# Fitting a nanobody to a phage terminase small subunit

This site on the phage terminase small subunit from Mesorhizobium mixes aromatic and aliphatic side chains with charged groups, spread over helices and loops. A binder has to cover the greasy surface without stranding polar groups away from water or a partner. Here the binder is a nanobody, changed by one swap per round. Its structures and all effects on binding come from a model, with nothing measured at the bench.

Target: MNEVQKPPAHLRPATKKWFKTVISDFELDGHHIRLLTLAAEAWDQAQTAREVLDKDGQTFTDRFGQPKERPEVGILQNARISFARLIRELALDGDSAPEAPRTARTADYGRRR

Starting nanobody: QLQLQESGPGLVKPSETLSLTCTVSGGSISLKVFAWGWIRQPPGKGLEWIGHIFSSGTAYYNPSLENRVTISVDTSKNQFSLKLSSVTAADTAVYYCARLLPLGEDPRDYYELYRGQGTLVTVSS

The two are predicted to dock like this:
């Protein structure tokens, strides 16, 4: 018990609580703590982008009077993708990683990416 | 391998109670981080979150169904269940059990980890 695993201070309160619960349920090494931190950040980024889109809509009018897509649309999509990949890397979705049916086991998969 | 299997009657009469059980294998229902949820998809419509329960017994429900829904967990059997009372034809749907990661203060903010195959429940005379 000489390791104190504090969630990063910049996470939202609910995401900090989630971070602590993961650490309570699982023994994570330093590599997995870094992955968990990135997953928590991606979740918060997705939530922030969603809040902007919910409040302000998916489009805005630029200085030339043209409708443009808010950058938060892409940010939300990318954050959700990043979160899903990091959760898969942490194997939190099951005792064995979900896999494409034809993919070799994780060592070769991770090597190619 | 985590496996979630829905079981229960596929036909329920109007005004009666829909009752489903989800059996979890290949993983423990007792882990605190996971929620165990029920999601349904009416014909031709999108997915609707019904609710979920933690191994502690703390449950959260979709406000539109809250008066009619009860979710229970039995950690000794590695199972959780759904009861939806006073059903109508509008409750006809494919019902899925799922393992979820709720991450926000709003219980509707969750990441779906694993979903069972689903079971069709028809409400009909």
């Amino acid at each position: 018990m000489n390791e104190v695993q504090k969630p990063p201070a910049h996470l939202r309160p609910a995401t900090k609580k989630w971070f602590k619960t993961v650490i309570s349920d699982f023994e994570l090494d330093g590599h997995h703590i870094r992955l968990l931190t990135l997953a928590a950040e991606a979740w918060d980024q997705a939530q922030t982008a969603r809040e902007v889109l919910d409040k302000d809509g998916q489009t805005f009018t630029d200085r030339f009077g043209q409708p443009k897509e808010r950058p938060e649309v892409g940010i939300l999509q990318n954050a959700r993708i990043s979160f899903a990949r990091l959760i898969r890397e942490l194997a939190l979705d099951g005792d064995s990683a979900p896999e494409a049916p034809r993919t070799a086991r994780t060592a070769d998969y991770g090597r190619r990416r | 391998q985590l496996q979630l299997q829905e079981s229960g009657p596929g036909l329920v009469k109007p005004s009666e109670t829909l009752s489903l059980t989800c059996t979890v294998s290949g993983g423990s229902i007792s882990l605190k981080v996971f929620a165990w949820g029920w999601i349904r998809q009416p014909p031709g419509k999108g997915l609707e979150w019904i609710g979920h329960i933690f191994s502690s017994g703390t449950a959260y429900y979709n406000p539109s169904l809250e008066n009619r829904v009860t979710i229970s967990v039995d950690t000794s059997k590695n199972q959780f269940s759904l009861k939806l009372s006073s059903v109508t034809a509008a409750d006809t749907a494919v019902y899925y059990c799922a393992r979820l990661l709720p991450l926000g203060e709003d219980p509707r903010d969750y990441y779906e980890l694993y979903r069972g195959q689903g079971t069709l429940v028809t409400v009909s005379s």

Residues are numbered sequentially along each chain, not by an antibody scheme. The starting design is the current lead until a variant outranks it.

## CDR3 and its neighbours on the target

Round 1. Binder Glu105 rests against target Ala14. What follows from E105D, which shortens the acid by one carbon?

Prediction: The variant ranks about the same, and the current lead stays. Asp105 only grazes Ala14, while the backbone of binder Leu2 gains a hydrogen bond to target Asp95. The extra reach of glutamate seems to matter little.

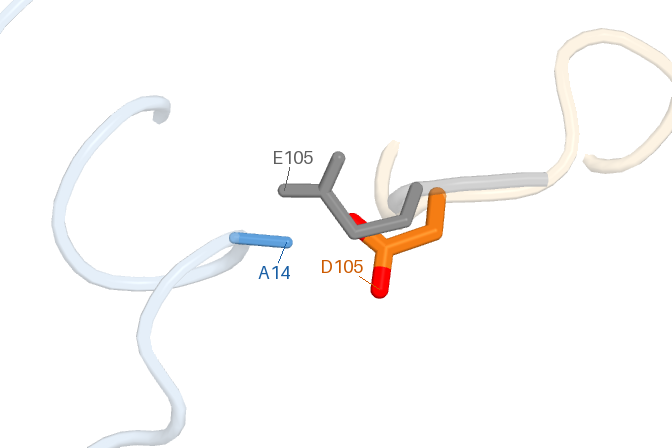
E105D beside target Ala14, with the old side chain gray, the new one orange and the target blue. The close-ups each come from a single predicted structure, whose polar contacts are dashed; the description keeps to bonds found in a majority of the models.

Round 2. Binder Arg99 hydrogen-bonds to the backbone of target Asp93. How does R99W fare?

Prediction: It ranks far worse and is dropped. The model cannot place the variant reliably. A rigid indole probably cannot stand in for a long, flexible, charged donor.

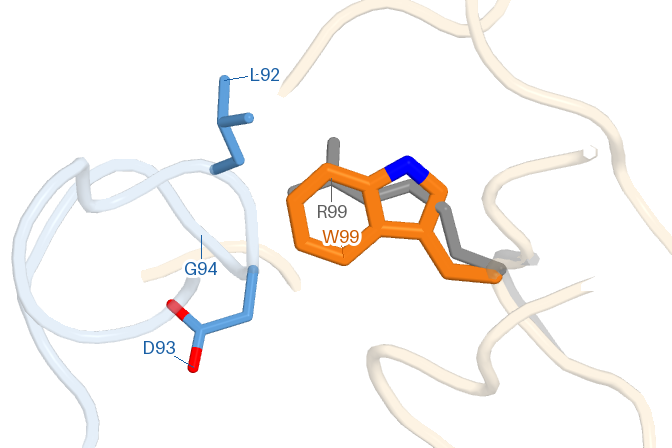
R99W laid onto the earlier pose, with target Leu92, Asp93 and Gly94.

Round 3. Binder Tyr110 brushes target Trp43. What does the larger ring of Y110W do?

Prediction: The swap is computed to be neutral and is not kept. Trp110 makes no lasting target contact, suggesting that neither ring contributes much to the interface.

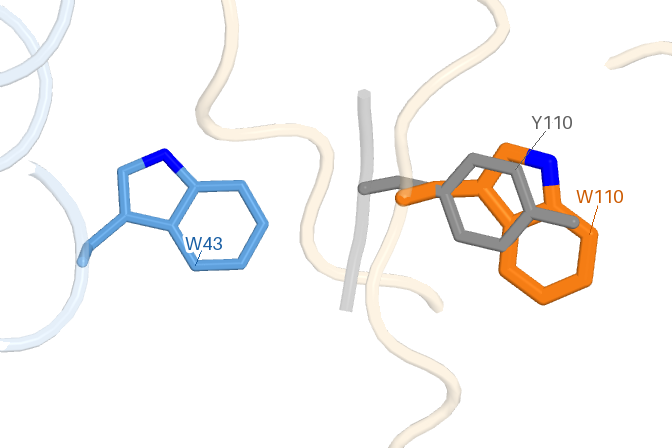
Y110W with target Trp43.

## The bases of CDR1 and CDR3

Round 4. Binder Gly26, in CDR1, has no steady contact with the target. What happens when G26Y adds an aromatic ring?

Prediction: The variant is expected to be a much weaker binder and is set aside. Its placement is uncertain, so contacts offer no explanation. Tyrosine may disturb the shape of the loop.

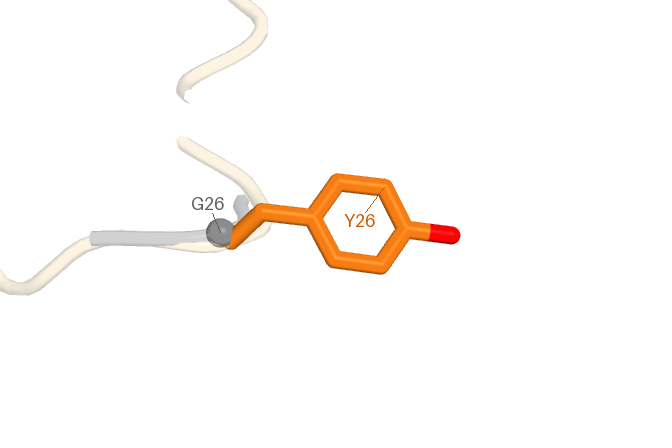
G26Y laid onto the earlier pose, with no target residue near enough to draw.

Round 5. R99G removes the binder side chain that bonds to the backbone of target Asp93. How does the design respond?

Prediction: This is computed to be highly unfavorable, and Arg99 stays. No dependable binding geometry emerges. Since both tryptophan and glycine fare badly, arginine likely supplies something specific, whether its hydrogen bond or support for CDR3.

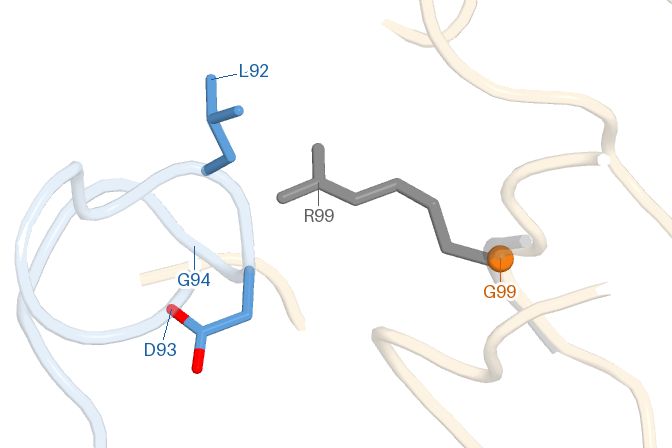
R99G laid onto the earlier pose, with target Leu92, Asp93 and Gly94.

Round 6. Binder Gly26 still lacks a steady target partner. What about G26K, which adds a flexible, positive side chain?

Prediction: It ranks worse and is discarded. The complex is again poorly defined. The penalty is smaller than for tyrosine, perhaps because the loop accommodates a flexible chain more easily.

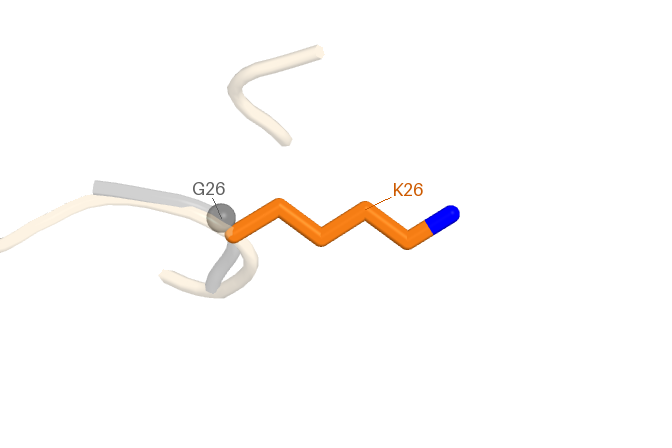
G26K laid onto the earlier pose, with no target residue in drawing range.

## Along CDR1 and the middle of CDR3

Round 7. Binder Leu31, in CDR1, lies against target Asp25 and Phe26. What is the effect of L31K?

Prediction: The swap is expected to help, and this variant becomes the current lead. Lys31 keeps contact with both residues and adds a hydrogen bond to the backbone of Asp25. Its carbon chain probably does the work of leucine, while its amine suits the polar, acidic surroundings.

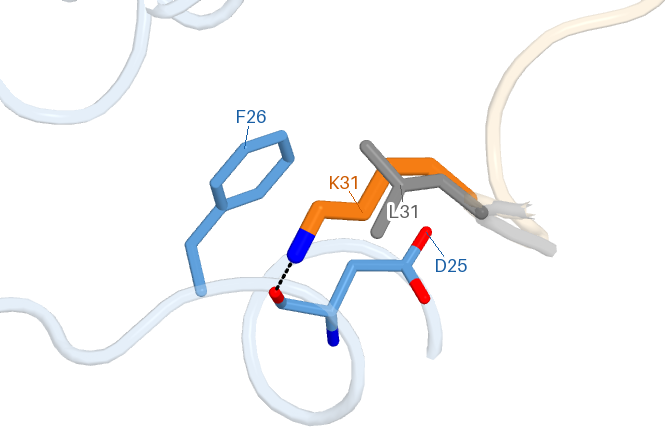
L31K with target Asp25 and Phe26.

Round 8. In the current lead, binder Glu105 only skims target Ala14. How does the nonpolar replacement E105L compare?

Prediction: A weaker binder is expected, so Glu105 remains. The variant has no trustworthy pose. With aspartate tolerated and leucine penalized, this position seems to prefer an acidic or at least water-friendly group.

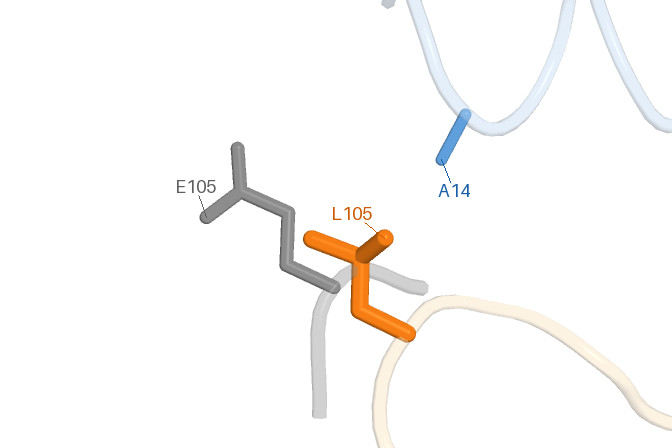
E105L with target Ala14.

Round 9. G26E puts an acid in place of binder Gly26, which has no regular target contact. Where does it rank?

Prediction: It comes out about level with the current lead and is not adopted. Glu26 finds no steady partner either. Glycine thus appears dispensable, but the contacts do not explain why glutamate is tolerated when tyrosine and lysine, tried before L31K, are not.

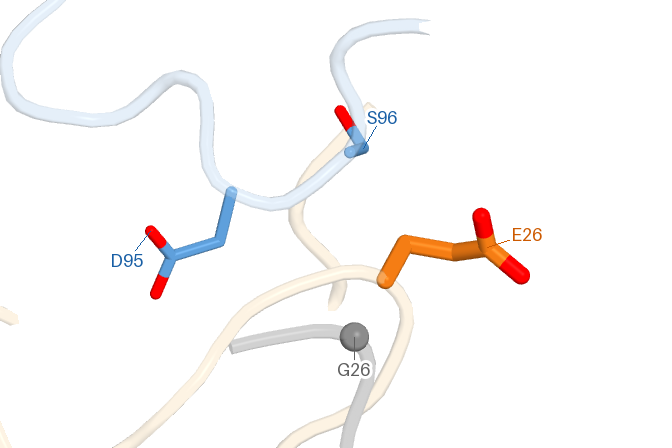
G26E with target Asp95 and Ser96.

Round 10. Binder Pro102, in CDR3, makes glancing contact with target Trp18. What comes of P102I?

Prediction: The variant ranks better and takes over as the current lead. Ile102 touches Trp18 just as lightly, so contacts do not account for the gain. Removing the proline ring may let the loop settle more comfortably.

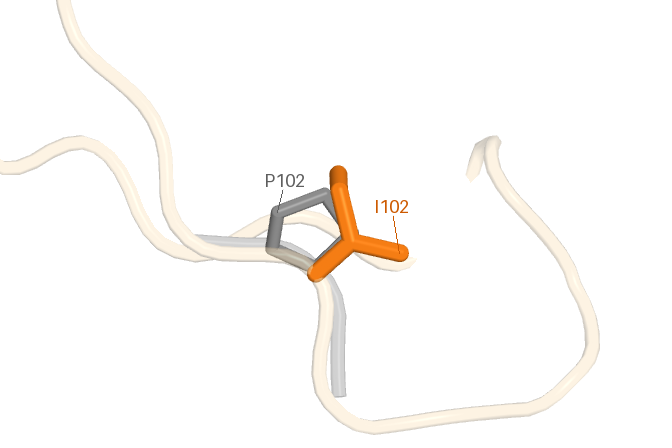
P102I, with no target residue close enough to draw.

## Around target Phe26 and Ile87

Round 11. Binder Phe34, in CDR1, sits against target Phe26. What does F34M change?

Prediction: The swap is computed to be unfavorable, and Phe34 is retained. Met34 still meets Phe26, and binder Lys32 regains a hydrogen bond to target Ser24 seen in the starting design. A flat, rigid ring probably fits this aromatic neighbour better than a flexible thioether does.

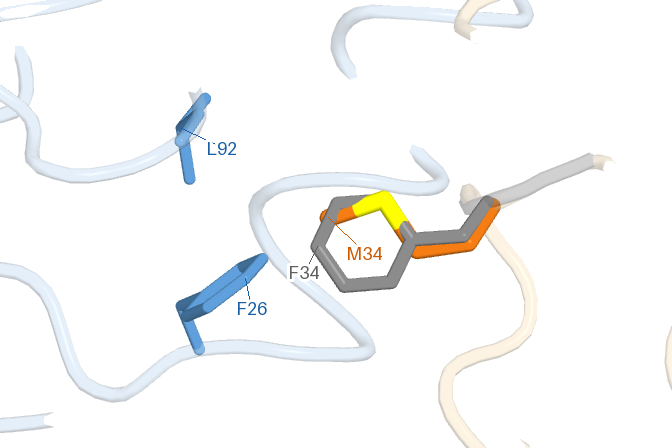
F34M with target Phe26 and Leu92.

Round 12. Binder Leu113, late in CDR3, now just reaches target Ile87. How does the more polar L113Q perform?

Prediction: This variant is expected to be a stronger binder and becomes the current lead. Gln113 and binder Leu101 both settle against Ile87. Binder Lys32 hydrogen-bonds to target Ser24, and binder Leu103 forms a backbone-to-backbone hydrogen bond with target Thr15. Such scattered gains suggest that the nanobody seats better as a whole.

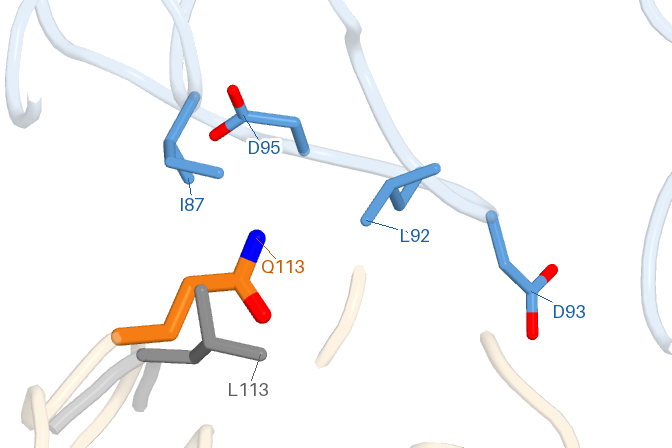
L113Q with target Ile87, Leu92, Asp93 and Asp95.

Round 13. Next door, binder Glu112 has no persistent target contact. What results from removing its charge with E112I?

Prediction: The ranking hardly moves, and the current lead stands. Ile112 also stays clear of the target. Binder Arg99 and Gln113 gain hydrogen bonds to the backbone of target Ala91, and binder Tyr114 bonds to target Asp93. These bonds may merely repay the cost of displacing water.

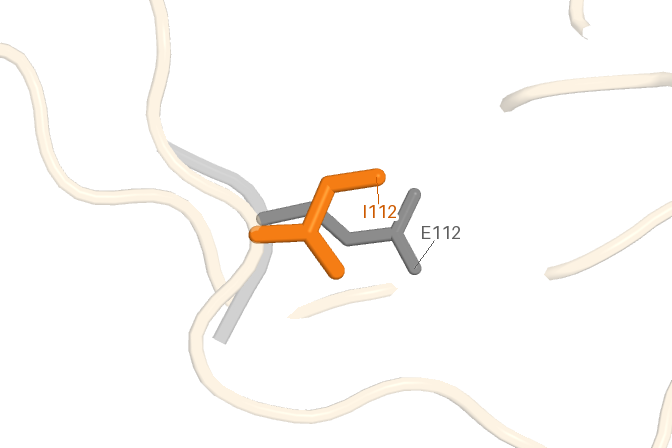
E112I, with no target residue near enough to show.

## The helical face around target Trp18 and Trp43

Round 14. Binder Val33, in CDR1, nestles among target Trp18, Thr21, Val22 and Asp25, and its backbone hydrogen-bonds to Asp25. What does V33G do?

Prediction: It is expected to hurt badly and is rejected. The model finds no convincing arrangement for the pair. Glycine likely leaves a hollow where valine fits and loosens the backbone that meets Asp25.

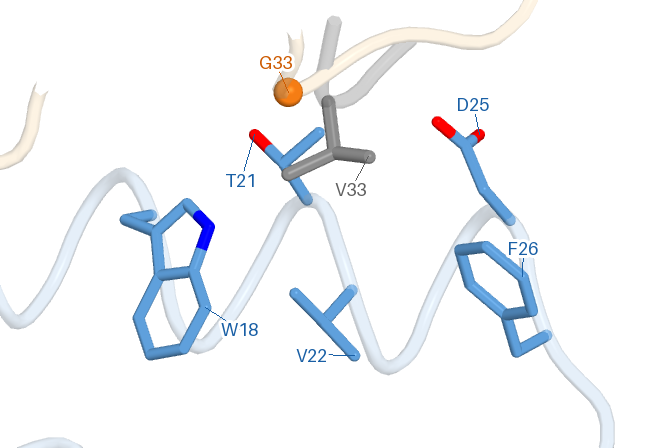
V33G with target Trp18, Thr21, Val22, Asp25 and Phe26.

Round 15. Binder Leu103 tucks against target Trp18, Trp43 and Phe83, with its backbone bonded to that of target Thr15. How does L103F fare among these rings?

Prediction: It ranks far worse, so Leu103 stays. Phe103 touches the same aromatic residues, but the bond to Thr15 is gone. The larger ring may push the loop out of position.

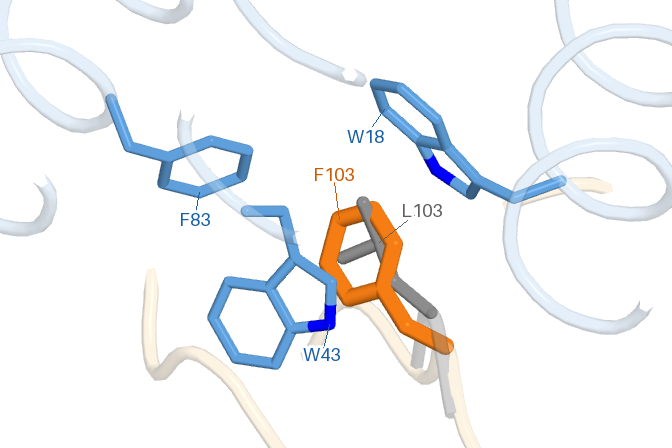
L103F with target Trp18, Trp43 and Phe83.

Round 16. Binder Asp109, in CDR3, forms a salt bridge with target Arg50. What is the outcome of D109W?

Prediction: Weaker binding is expected, and the swap is not carried forward. Trp109 leans on target Trp43 and Arg50, but that added surface apparently does not make up for the lost charge pair.

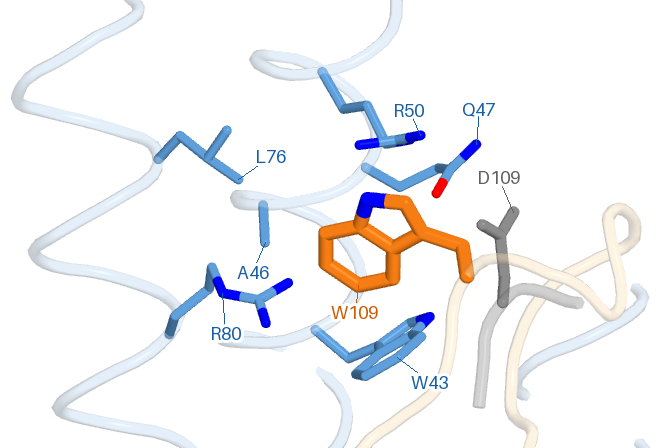
D109W with target Trp43, Ala46, Gln47, Arg50, Leu76 and Arg80.

## The whole interface

The best design carries L31K, P102I and L113Q. It ranks far better than the start, and its interface is modelled with confidence.

Final nanobody: QLQLQESGPGLVKPSETLSLTCTVSGGSISKKVFAWGWIRQPPGKGLEWIGHIFSSGTAYYNPSLENRVTISVDTSKNQFSLKLSSVTAADTAVYYCARLLILGEDPRDYYEQYRGQGTLVTVSS

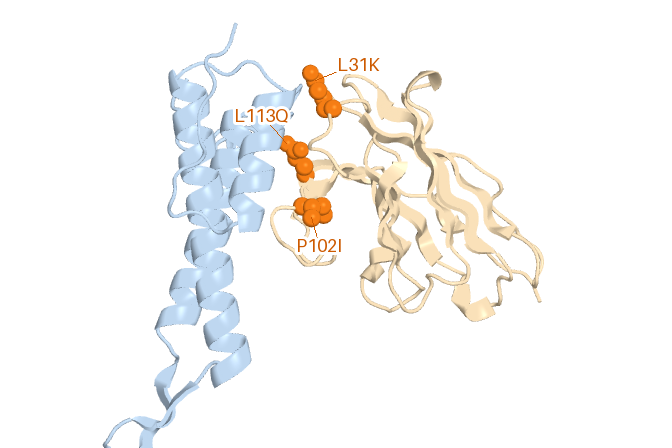
The final complex, with the target pale blue, the binder pale orange and side chains that differ from the start as orange spheres.

The predictions favor a binder with closely fitted nonpolar side chains: Val33 against target Trp18 and Val22, Leu103 among target Trp18, Trp43 and Phe83, and aromatic Phe34 against target Phe26. Binder Leu101 and Tyr111 extend this surface over target Ile87, Phe83 and Ala84, though neither is varied here.

Around that core, they favor binder Asp109 paired with target Arg50, and Lys31 reaching the backbone of target Asp25. In CDR3 they also prefer an acid at 105, isoleucine at 102, glutamine at 113 and arginine at 99, although Arg99 has no steady target contact in the final model.

They argue against stripping the side chain from binder position 33, putting a ring at 103, giving up the ring at 34, trading the charges at 99, 105 or 109 for greasy groups, or placing tyrosine or lysine at 26.